# Fitting a nanobody to late blight resistance protein homolog R1A-3

How do you grip a surface where aromatic rings lie among charged side chains? Rings offer a place to pack, but covering a neighbouring charge strips away its water, and something has to repay that cost. This is the problem posed by our target, late blight resistance protein homolog R1A-3 from Solanoideae, at a site built mostly from loops.

Here is the target sequence we use: MGIQNVKKLGIRGYETDSNSIRDSGFLNNLVHLQQLETLSFIGCFPLLPSSAKAFPATLKKLKLGETYISWSYLDIVAELPNLEVLKLMDFACDGNEWYPNVRGFTRLNLLLIEVCYLKYWKATNDNFPVLERLVLRSCYNLKEIPIEFAEIHTLQLIELTRCLRELEESAARI

And here is our starting nanobody: QVQLQESGGGLVQAGGSLRLSCAASGNIDIRYLMGWYRQAPGKEREFVAAINRNGITKYADSVKGRFTISRDNAKNTVYLQMNSLKPEDTAVYYCASFKDGYWGQGTQVTVSS

The two are predicted to dock like this:
Amino acid sequence: MGIQNVKKLGIRGYETDSNSIRDSGFLNNLVHLQQLETLSFIGCFPLLPSSAKAFPATLKKLKLGETYISWSYLDIVAELPNLEVLKLMDFACDGNEWYPNVRGFTRLNLLLIEVCYLKYWKATNDNFPVLERLVLRSCYNLKEIPIEFAEIHTLQLIELTRCLRELEESAARI
Amino acid sequence: QVQLQESGGGLVQAGGSLRLSCAASGNIDIRYLMGWYRQAPGKEREFVAAINRNGITKYADSVKGRFTISRDNAKNTVYLQMNSLKPEDTAVYYCASFKDGYWGQGTQVTVSS
């Protein structure tokens, strides 16, 4: 595989040719990028990996932007064994509810969400056991951070920009 | 000075149509993620529609198939075409530059039964 030494990969799927990565077998080969630490998907893709096993186990950082996937897809992302940073940008996730169904994000220390219409976020400290920083920007519908985040002993920073006053009040209780 | 100015709101009967306009002042680049929120009396502000730099659109489920967001870059203006209006669509509609956090003052839409 000619790109197996790559440590950082970005994929943009909404240039004028929406088929730029269609039917390439590219997604089936991601797992073989054994040096890959950083992966970015920007734009609407018809397919993202359908299981955690389709991602390289080495992956430390994942950025999704304008992908419009279900929040429930993040149950797959949560099972990535070495993921430390997750950035969800510009309607990366679609929908107003995020209820993680798995224990996961076992090494995740930074969660950044920018521009979404998430309204109901119900999660526990077991869903983010080692989270250090939570960054929420332009989350115009979210009123509450899950109360059990108060039990995430590693959580050092909650940064809010262009969010509701109710969310600021919720964060202050954490 | 950055301004978003909505227009085109009004009173319309159920089943009718309205077209909202959002004119941006010259230093807002409407080619970035733009869209519409609405707020009904006594309710929270809710997402309605967005359009990104490549013209890809997203809609709230409650308006999908009835509302269409578009833009005219030459006029620096974003539009919301609202068809098949229902009394539940009654709200103040706000234009926004989502990433930068600029909001218009809002335009009232009232749908009577």

Every structure and verdict here reflects how a predictive model sees the interface, and none comes from the bench. Residues are numbered sequentially along each chain, not by an antibody scheme.

At the start, binder residues Leu33, Phe47, Ala50 and Phe98 gather around target Phe91. The binder's CDR2 loop reaches target Tyr14, Glu66, Tyr68 and Asp94, while its CDR3 meets target Asp90, Glu114 and Tyr140. A script picks the edits, and each mutant is built from, and compared with, the best design so far, which we call the incumbent.

## 1. Phe98→Leu

The Phe98→Leu mutant should, by prediction, bind the target more tightly than the starting design. In CDR3, the phenylalanine lies against target Phe91 and Tyr140. Leucine keeps the Phe91 contact and a backbone hydrogen bond to Tyr140, but gives up the Tyr140 packing and a backbone bond to target Ser138. Binder Tyr37 also loses its hydrogen bond to target Asn141.

Lost contacts hardly explain a gain, though perhaps a smaller hydrophobic side chain fits more comfortably. Leu98 is carried forward.

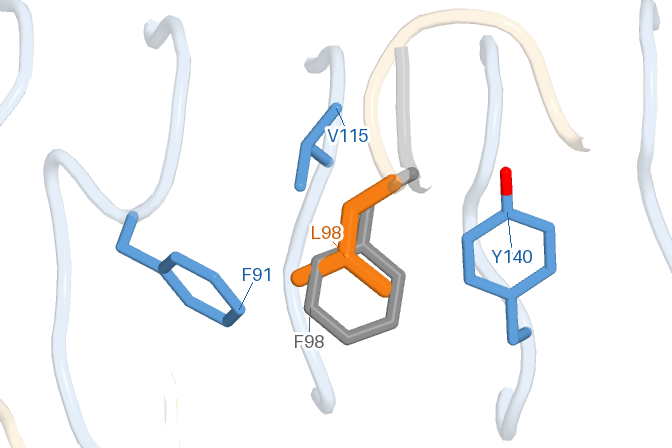
Phe98→Leu, with the old side chain in gray, the new one in orange, and target Phe91, Val115 and Tyr140 in blue. The close-ups each come from a single predicted structure, whose polar contacts are dashed; the description keeps to bonds found in a majority of the models.

## 2. Lys58→Tyr, Tyr59→Trp and Asp100→Glu

With Lys58→Tyr, Tyr59→Trp and Asp100→Glu, the predicted grip on the target is tighter than before. In CDR2, position 58 trades a salt bridge with target Asp94 for packing against target Phe91, and stays against target Tyr68. Position 59, previously without a steady contact, now hydrogen-bonds to Tyr68 through its backbone. In CDR3, either acid at 100 only grazes target Arg162.

Elsewhere, binder Leu98 picks up target Val115 and Ser138, and binder Tyr37 regains its hydrogen bond. We cannot credit any one edit, and all three enter the incumbent.

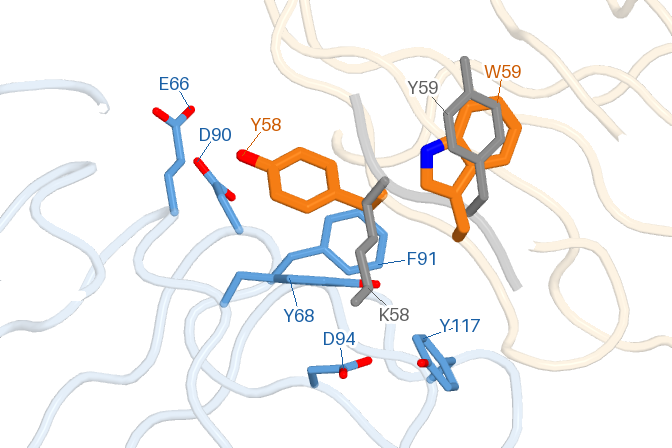
Lys58→Tyr and Tyr59→Trp, with target residues including Tyr68, Phe91 and Asp94.

## 3. Lys99→Asn

Our calculations indicate that Lys99→Asn disfavors complex formation. Consider what this CDR3 lysine does: it rests against target Asp90 and Val115 and forms salt bridges with target Asp90 and Glu114. Asparagine, short and neutral, hydrogen-bonds to Asp90 and retains the backbone bond to target Arg162, but the bridges and packing go, as does binder Tyr37's hydrogen bond. Charge and reach probably both matter, and we keep the lysine.

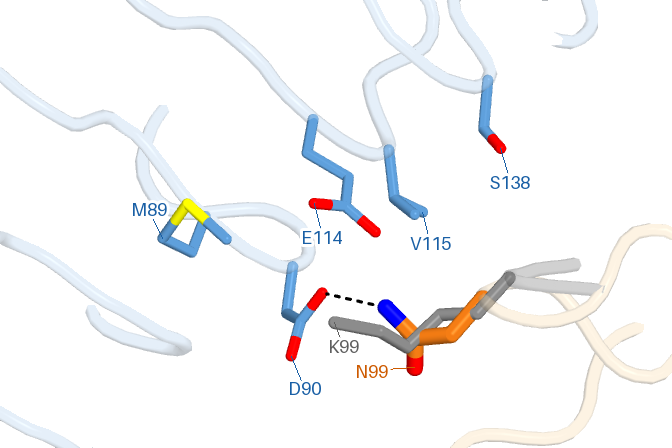
Lys99→Asn beside target Asp90, Glu114 and Val115.

## 4. Lys99→Glu

Honestly, the Lys99→Glu mutant looks like a big step backward in the prediction. Where lysine pairs with target Asp90 and Glu114, we would now have another carboxylate. Repulsion is the natural inference, but the model cannot place this binder reliably, so we have no new contacts to inspect. The incumbent stays.

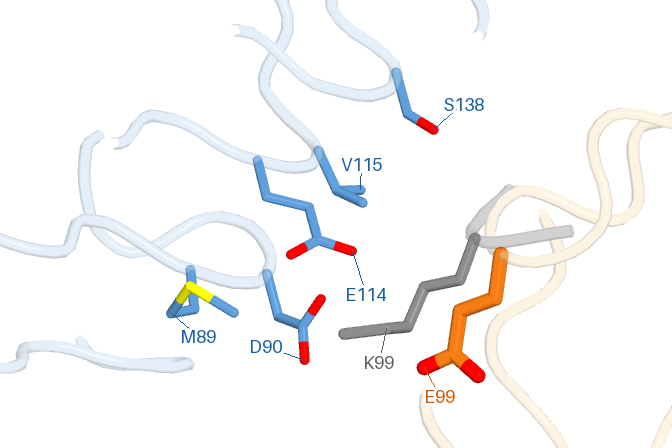
Lys99→Glu, with target Met89, Asp90, Glu114, Val115 and Ser138.

## 5. Asn54→Ser, Tyr58→Asn and Gly101→Tyr

With Asn54→Ser, Tyr58→Asn and Gly101→Tyr, the modelled grip loosens sharply. In CDR2, Asn54 both packs against and hydrogen-bonds to target Tyr14, which serine scarcely reaches. Position 58 keeps target Tyr68 but exchanges target Phe91 for a hydrogen bond to target Asp94. In CDR3, Tyr101 adds hydrogen bonds to target Glu114 and Arg162, where glycine only skims the surface.

Other contacts shift too: target Tyr68 gains binder Asn52 and Ile56 but loses binder Trp59, and binder Leu33 leaves target Val115. New hydrogen bonds evidently do not guarantee a better design. The blame cannot be divided, and we keep none of these edits.

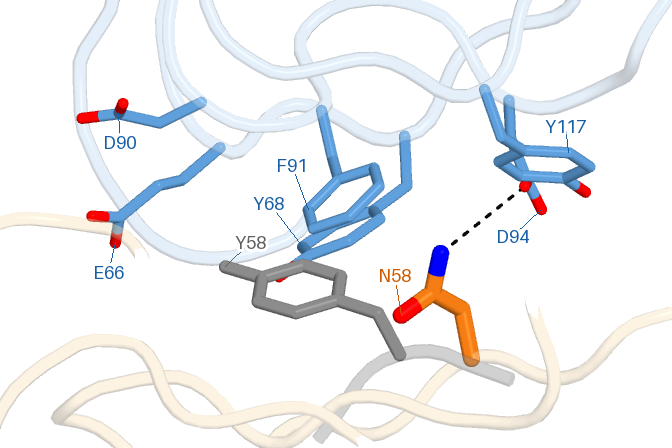
Tyr58→Asn, with target residues including Tyr68, Phe91 and Asp94.

## 6. Leu33→Met, Leu98→Phe and Glu100→Asp

The mutant carrying Leu33→Met, Leu98→Phe and Glu100→Asp is expected to bind far less tightly than the incumbent. Leu33 in CDR1 and Leu98 in CDR3 both nestle against target Phe91 and Val115 in the incumbent, while binder Glu100 is peripheral. The mutant has no dependable modelled arrangement. Reshaping both leucines may spoil their shared patch, although the edits are not tested separately here. All are dropped.

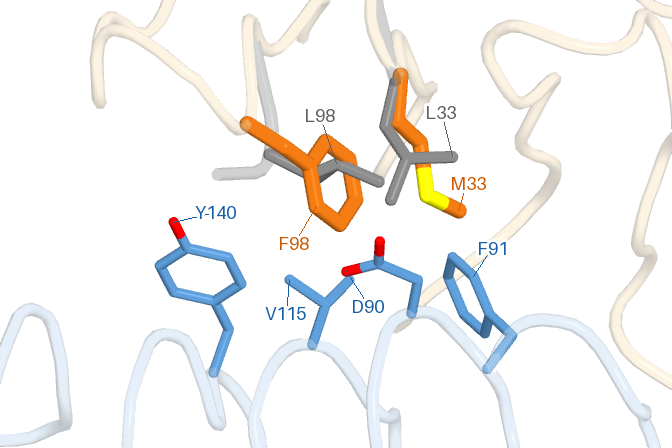
Leu98→Phe and Leu33→Met, laid onto the earlier design's pose, with target Asp90, Phe91, Val115 and Tyr140.

## 7. Leu33→His, Ser97→Leu and Leu98→Trp

After Leu33→His, Ser97→Leu and Leu98→Trp, the computed grip is much looser than before. The same leucines give way to a polar ring and a very bulky one, and CDR3's Ser97, which just brushes target Tyr140, grows as well. Crowding around target Phe91 is plausible, but with no trustworthy structure it remains a guess. The incumbent holds.

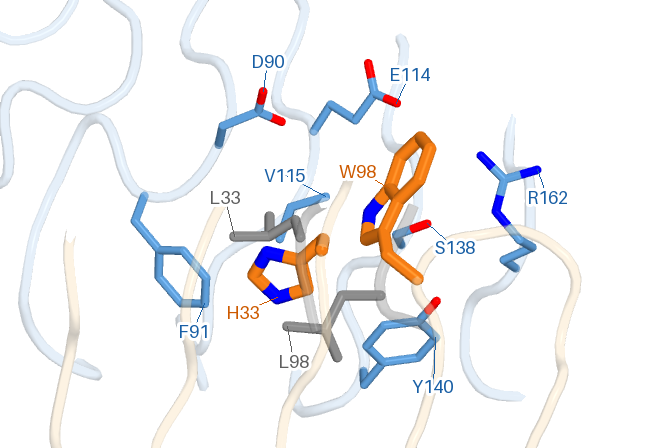
Leu98→Trp and Leu33→His, superimposed on the earlier design's pose, near target Phe91, Val115 and Tyr140.

## 8. Leu98→Asp

Our calculations indicate that Leu98→Asp strongly disfavors complex formation. Aspartate preserves the backbone hydrogen bonds to target Ser138 and Tyr140 and still touches target Val115, but it no longer packs against target Phe91 or Tyr140. Framework residues Tyr37 and Arg45 of the binder also lose their hydrogen bonds to target Asn141. The likely trouble is a charge placed in hydrophobic surroundings. Leucine stays.

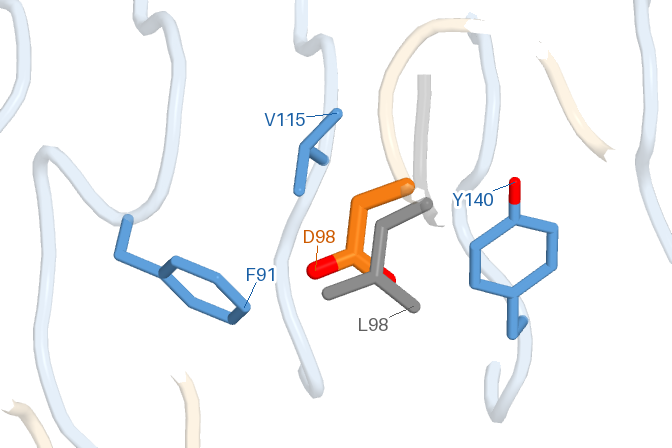
Leu98→Asp among target Phe91, Val115 and Tyr140.

## 9. Asn52→Arg

Frankly, the Asn52→Arg mutant looks like a large predicted setback. In CDR2, asparagine's hydrogen bond to target Glu66 becomes a salt bridge, which sounds attractive. But binder Leu98 loses its packing against target Tyr140 and its backbone bond to target Ser138, and binder Tyr37 releases target Asn141. Perhaps making room for the long arginine shifts the whole nanobody. We retain Asn52.

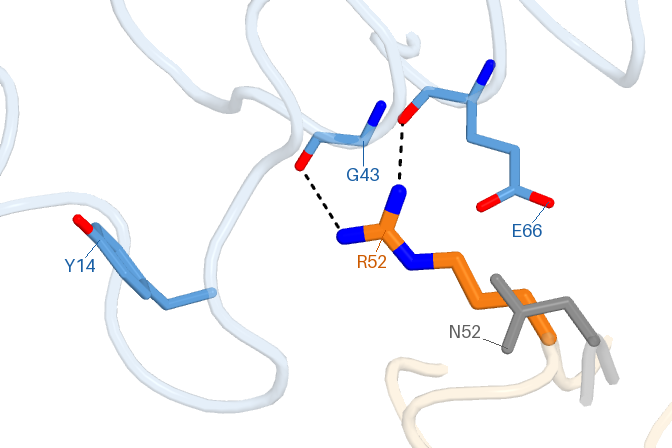
Asn52→Arg, with target Tyr14, Gly43 and Glu66.

## 10. Asn54→Gly

The predicted grip of the Asn54→Gly mutant loosens. Without a side chain, this CDR2 position loses both its packing and its hydrogen bond with target Tyr14. Binder Tyr58 gains a contact with target Glu66, while binder Tyr37 again loses its hydrogen bond. The hold on Tyr14 seems worth having, and glycine may also make the loop floppier. The incumbent is unchanged.

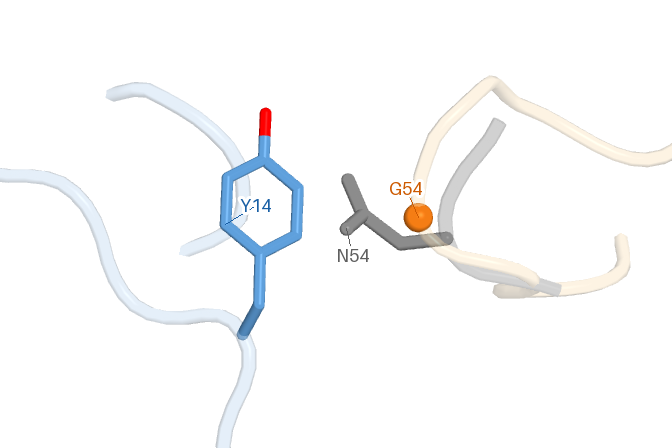
Asn54→Gly beside target Tyr14.

## 11. Asn52→Lys, Ile56→Met and Lys99→Met

With Asn52→Lys, Ile56→Met and Lys99→Met, the nanobody is predicted to bind much less tightly than the incumbent. Before the edits, binder Asn52 engages target Glu66, and binder Ile56 leans on target Tyr14. Afterwards, no convincing complex emerges. Methionine at 99 has roughly lysine's reach but cannot form its salt bridges, which makes it a suspect, though the CDR2 edits may contribute. None is kept.

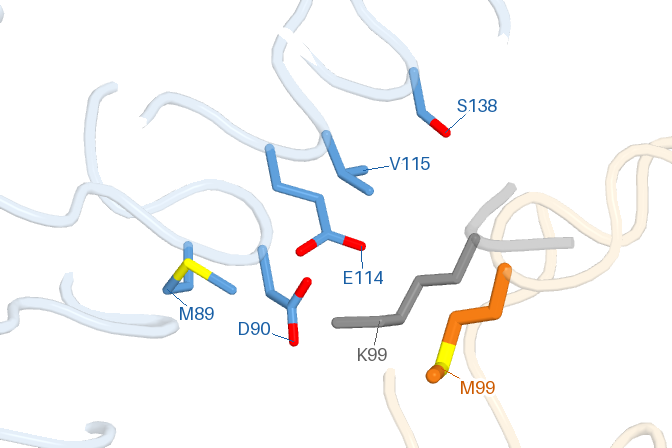
Lys99→Met, laid onto the earlier design's pose, near target Asp90, Glu114 and Val115.

## 12. Arg53→Ile, Trp59→Tyr and Lys99→Gly

For Arg53→Ile, Trp59→Tyr and Lys99→Gly, the modelled grip is far looser than before. In the incumbent's CDR2, Arg53 has no lasting target contact, and Trp59 bonds to target Tyr68 through its backbone. Glycine at 99 removes the side chain serving target Asp90 and Glu114. That is the likeliest cause, but the edits come together and the mutant's placement is uncertain. We stay with the incumbent.

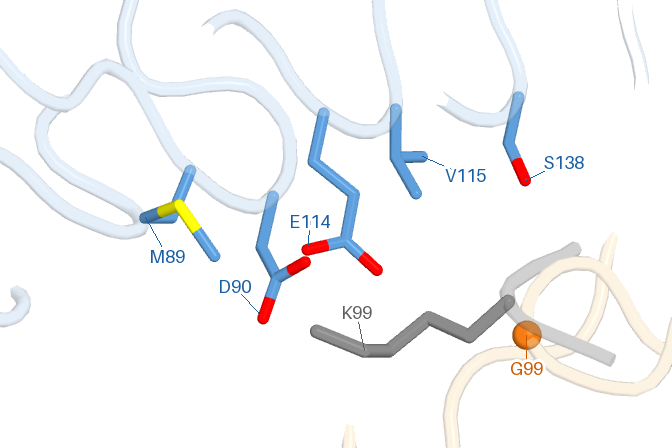
Lys99→Gly, superimposed on the earlier design's pose, with target Asp90, Glu114 and Val115.

## 13. Ser97→Phe

Our calculations indicate that Ser97→Phe works against complex formation. The serine only grazes target Tyr140, and the phenylalanine finds no steady partner at all. Binder Lys99 and Gly101 gain backbone bonds to target Ser138 and Tyr140, respectively, while binder Tyr37 loses its bond to target Asn141. The ring may rearrange CDR3, but these contacts do not clearly explain the decline. Serine remains.

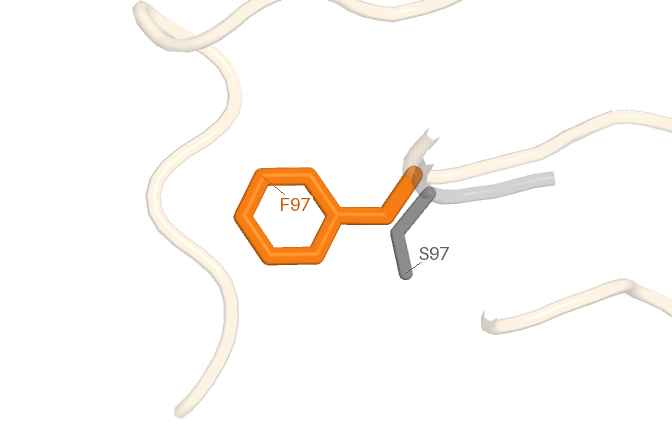
Ser97→Phe, with no target residue close enough to be drawn.

## 14. Tyr58→Thr

Honestly, the Tyr58→Thr mutant looks like an improvement in the model. Threonine gives up target Phe91, stays against target Tyr68 and hydrogen-bonds to target Asp94. Binder Trp59 loses its backbone bond to Tyr68, but binder Ile56 now packs there, and binder Lys99 adds contacts with target Glu114 and Ser138.

Remember that asparagine at 58 also meets Tyr68 and Asp94, in a mutant that fares badly with other edits aboard. So the Asp94 bond is no guarantee, and the benefit may lie in how the neighbours settle. Thr58 joins the incumbent.

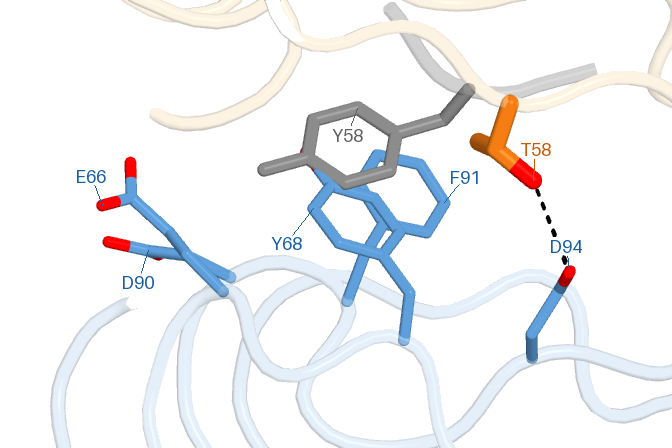
Tyr58→Thr, with target residues including Tyr68, Phe91 and Asp94.

## 15. Tyr32→Glu

The computed grip of the Tyr32→Glu mutant neither tightens nor loosens appreciably. This CDR1 tyrosine hardly reaches target Asp90, and glutamate makes no consistent contact, so there is presumably little to gain or lose. We keep Tyr32.

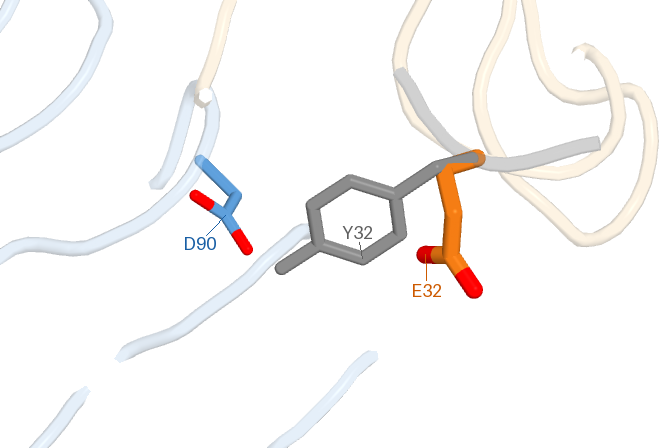
Tyr32→Glu, with target Asp90.

## What this target asks of a binder

Our best design overall is mutant 14, which differs from the start by Lys58→Thr, Tyr59→Trp, Phe98→Leu and Asp100→Glu. It is predicted to be far better than the starting nanobody, and its interface is modelled with confidence.

Here is its sequence: QVQLQESGGGLVQAGGSLRLSCAASGNIDIRYLMGWYRQAPGKEREFVAAINRNGITTWADSVKGRFTISRDNAKNTVYLQMNSLKPEDTAVYYCASLKEGYWGQGTQVTVSS

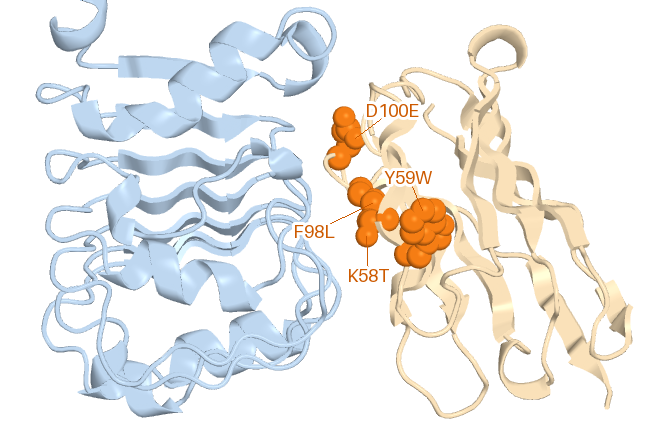
The whole final complex, with the target in pale blue, the binder in pale orange and the side chains that differ from the start as orange spheres.

The predictions favor a hydrophobic centre, with binder Leu33, Phe47, Ala50 and Leu98 around target Phe91. At 98, leucine does better than phenylalanine and far better than aspartate. Next door, they favor lysine at 99, long and positive, facing target Asp90 and Glu114. Every mutant that replaces it falls behind.

In CDR2, they favor compact polar side chains: Asn52 by target Glu66 and Tyr68, Asn54 on target Tyr14, and Thr58 by target Tyr68 and Asp94, with hydrophobic Ile56 touching both tyrosines. The framework takes part too, though no edit tests it: binder Tyr37 and Trp103 lie against target Tyr140, and binder Glu44 pairs with target Lys119 and Lys143.

On the binder, the predictions argue against an acid at 98 or 99, arginine at 52, glycine at 54 and bulk at 97. Above all, they favor keeping the hydrophobic centre and its neighbouring lysine well seated over adding a new polar contact at their expense.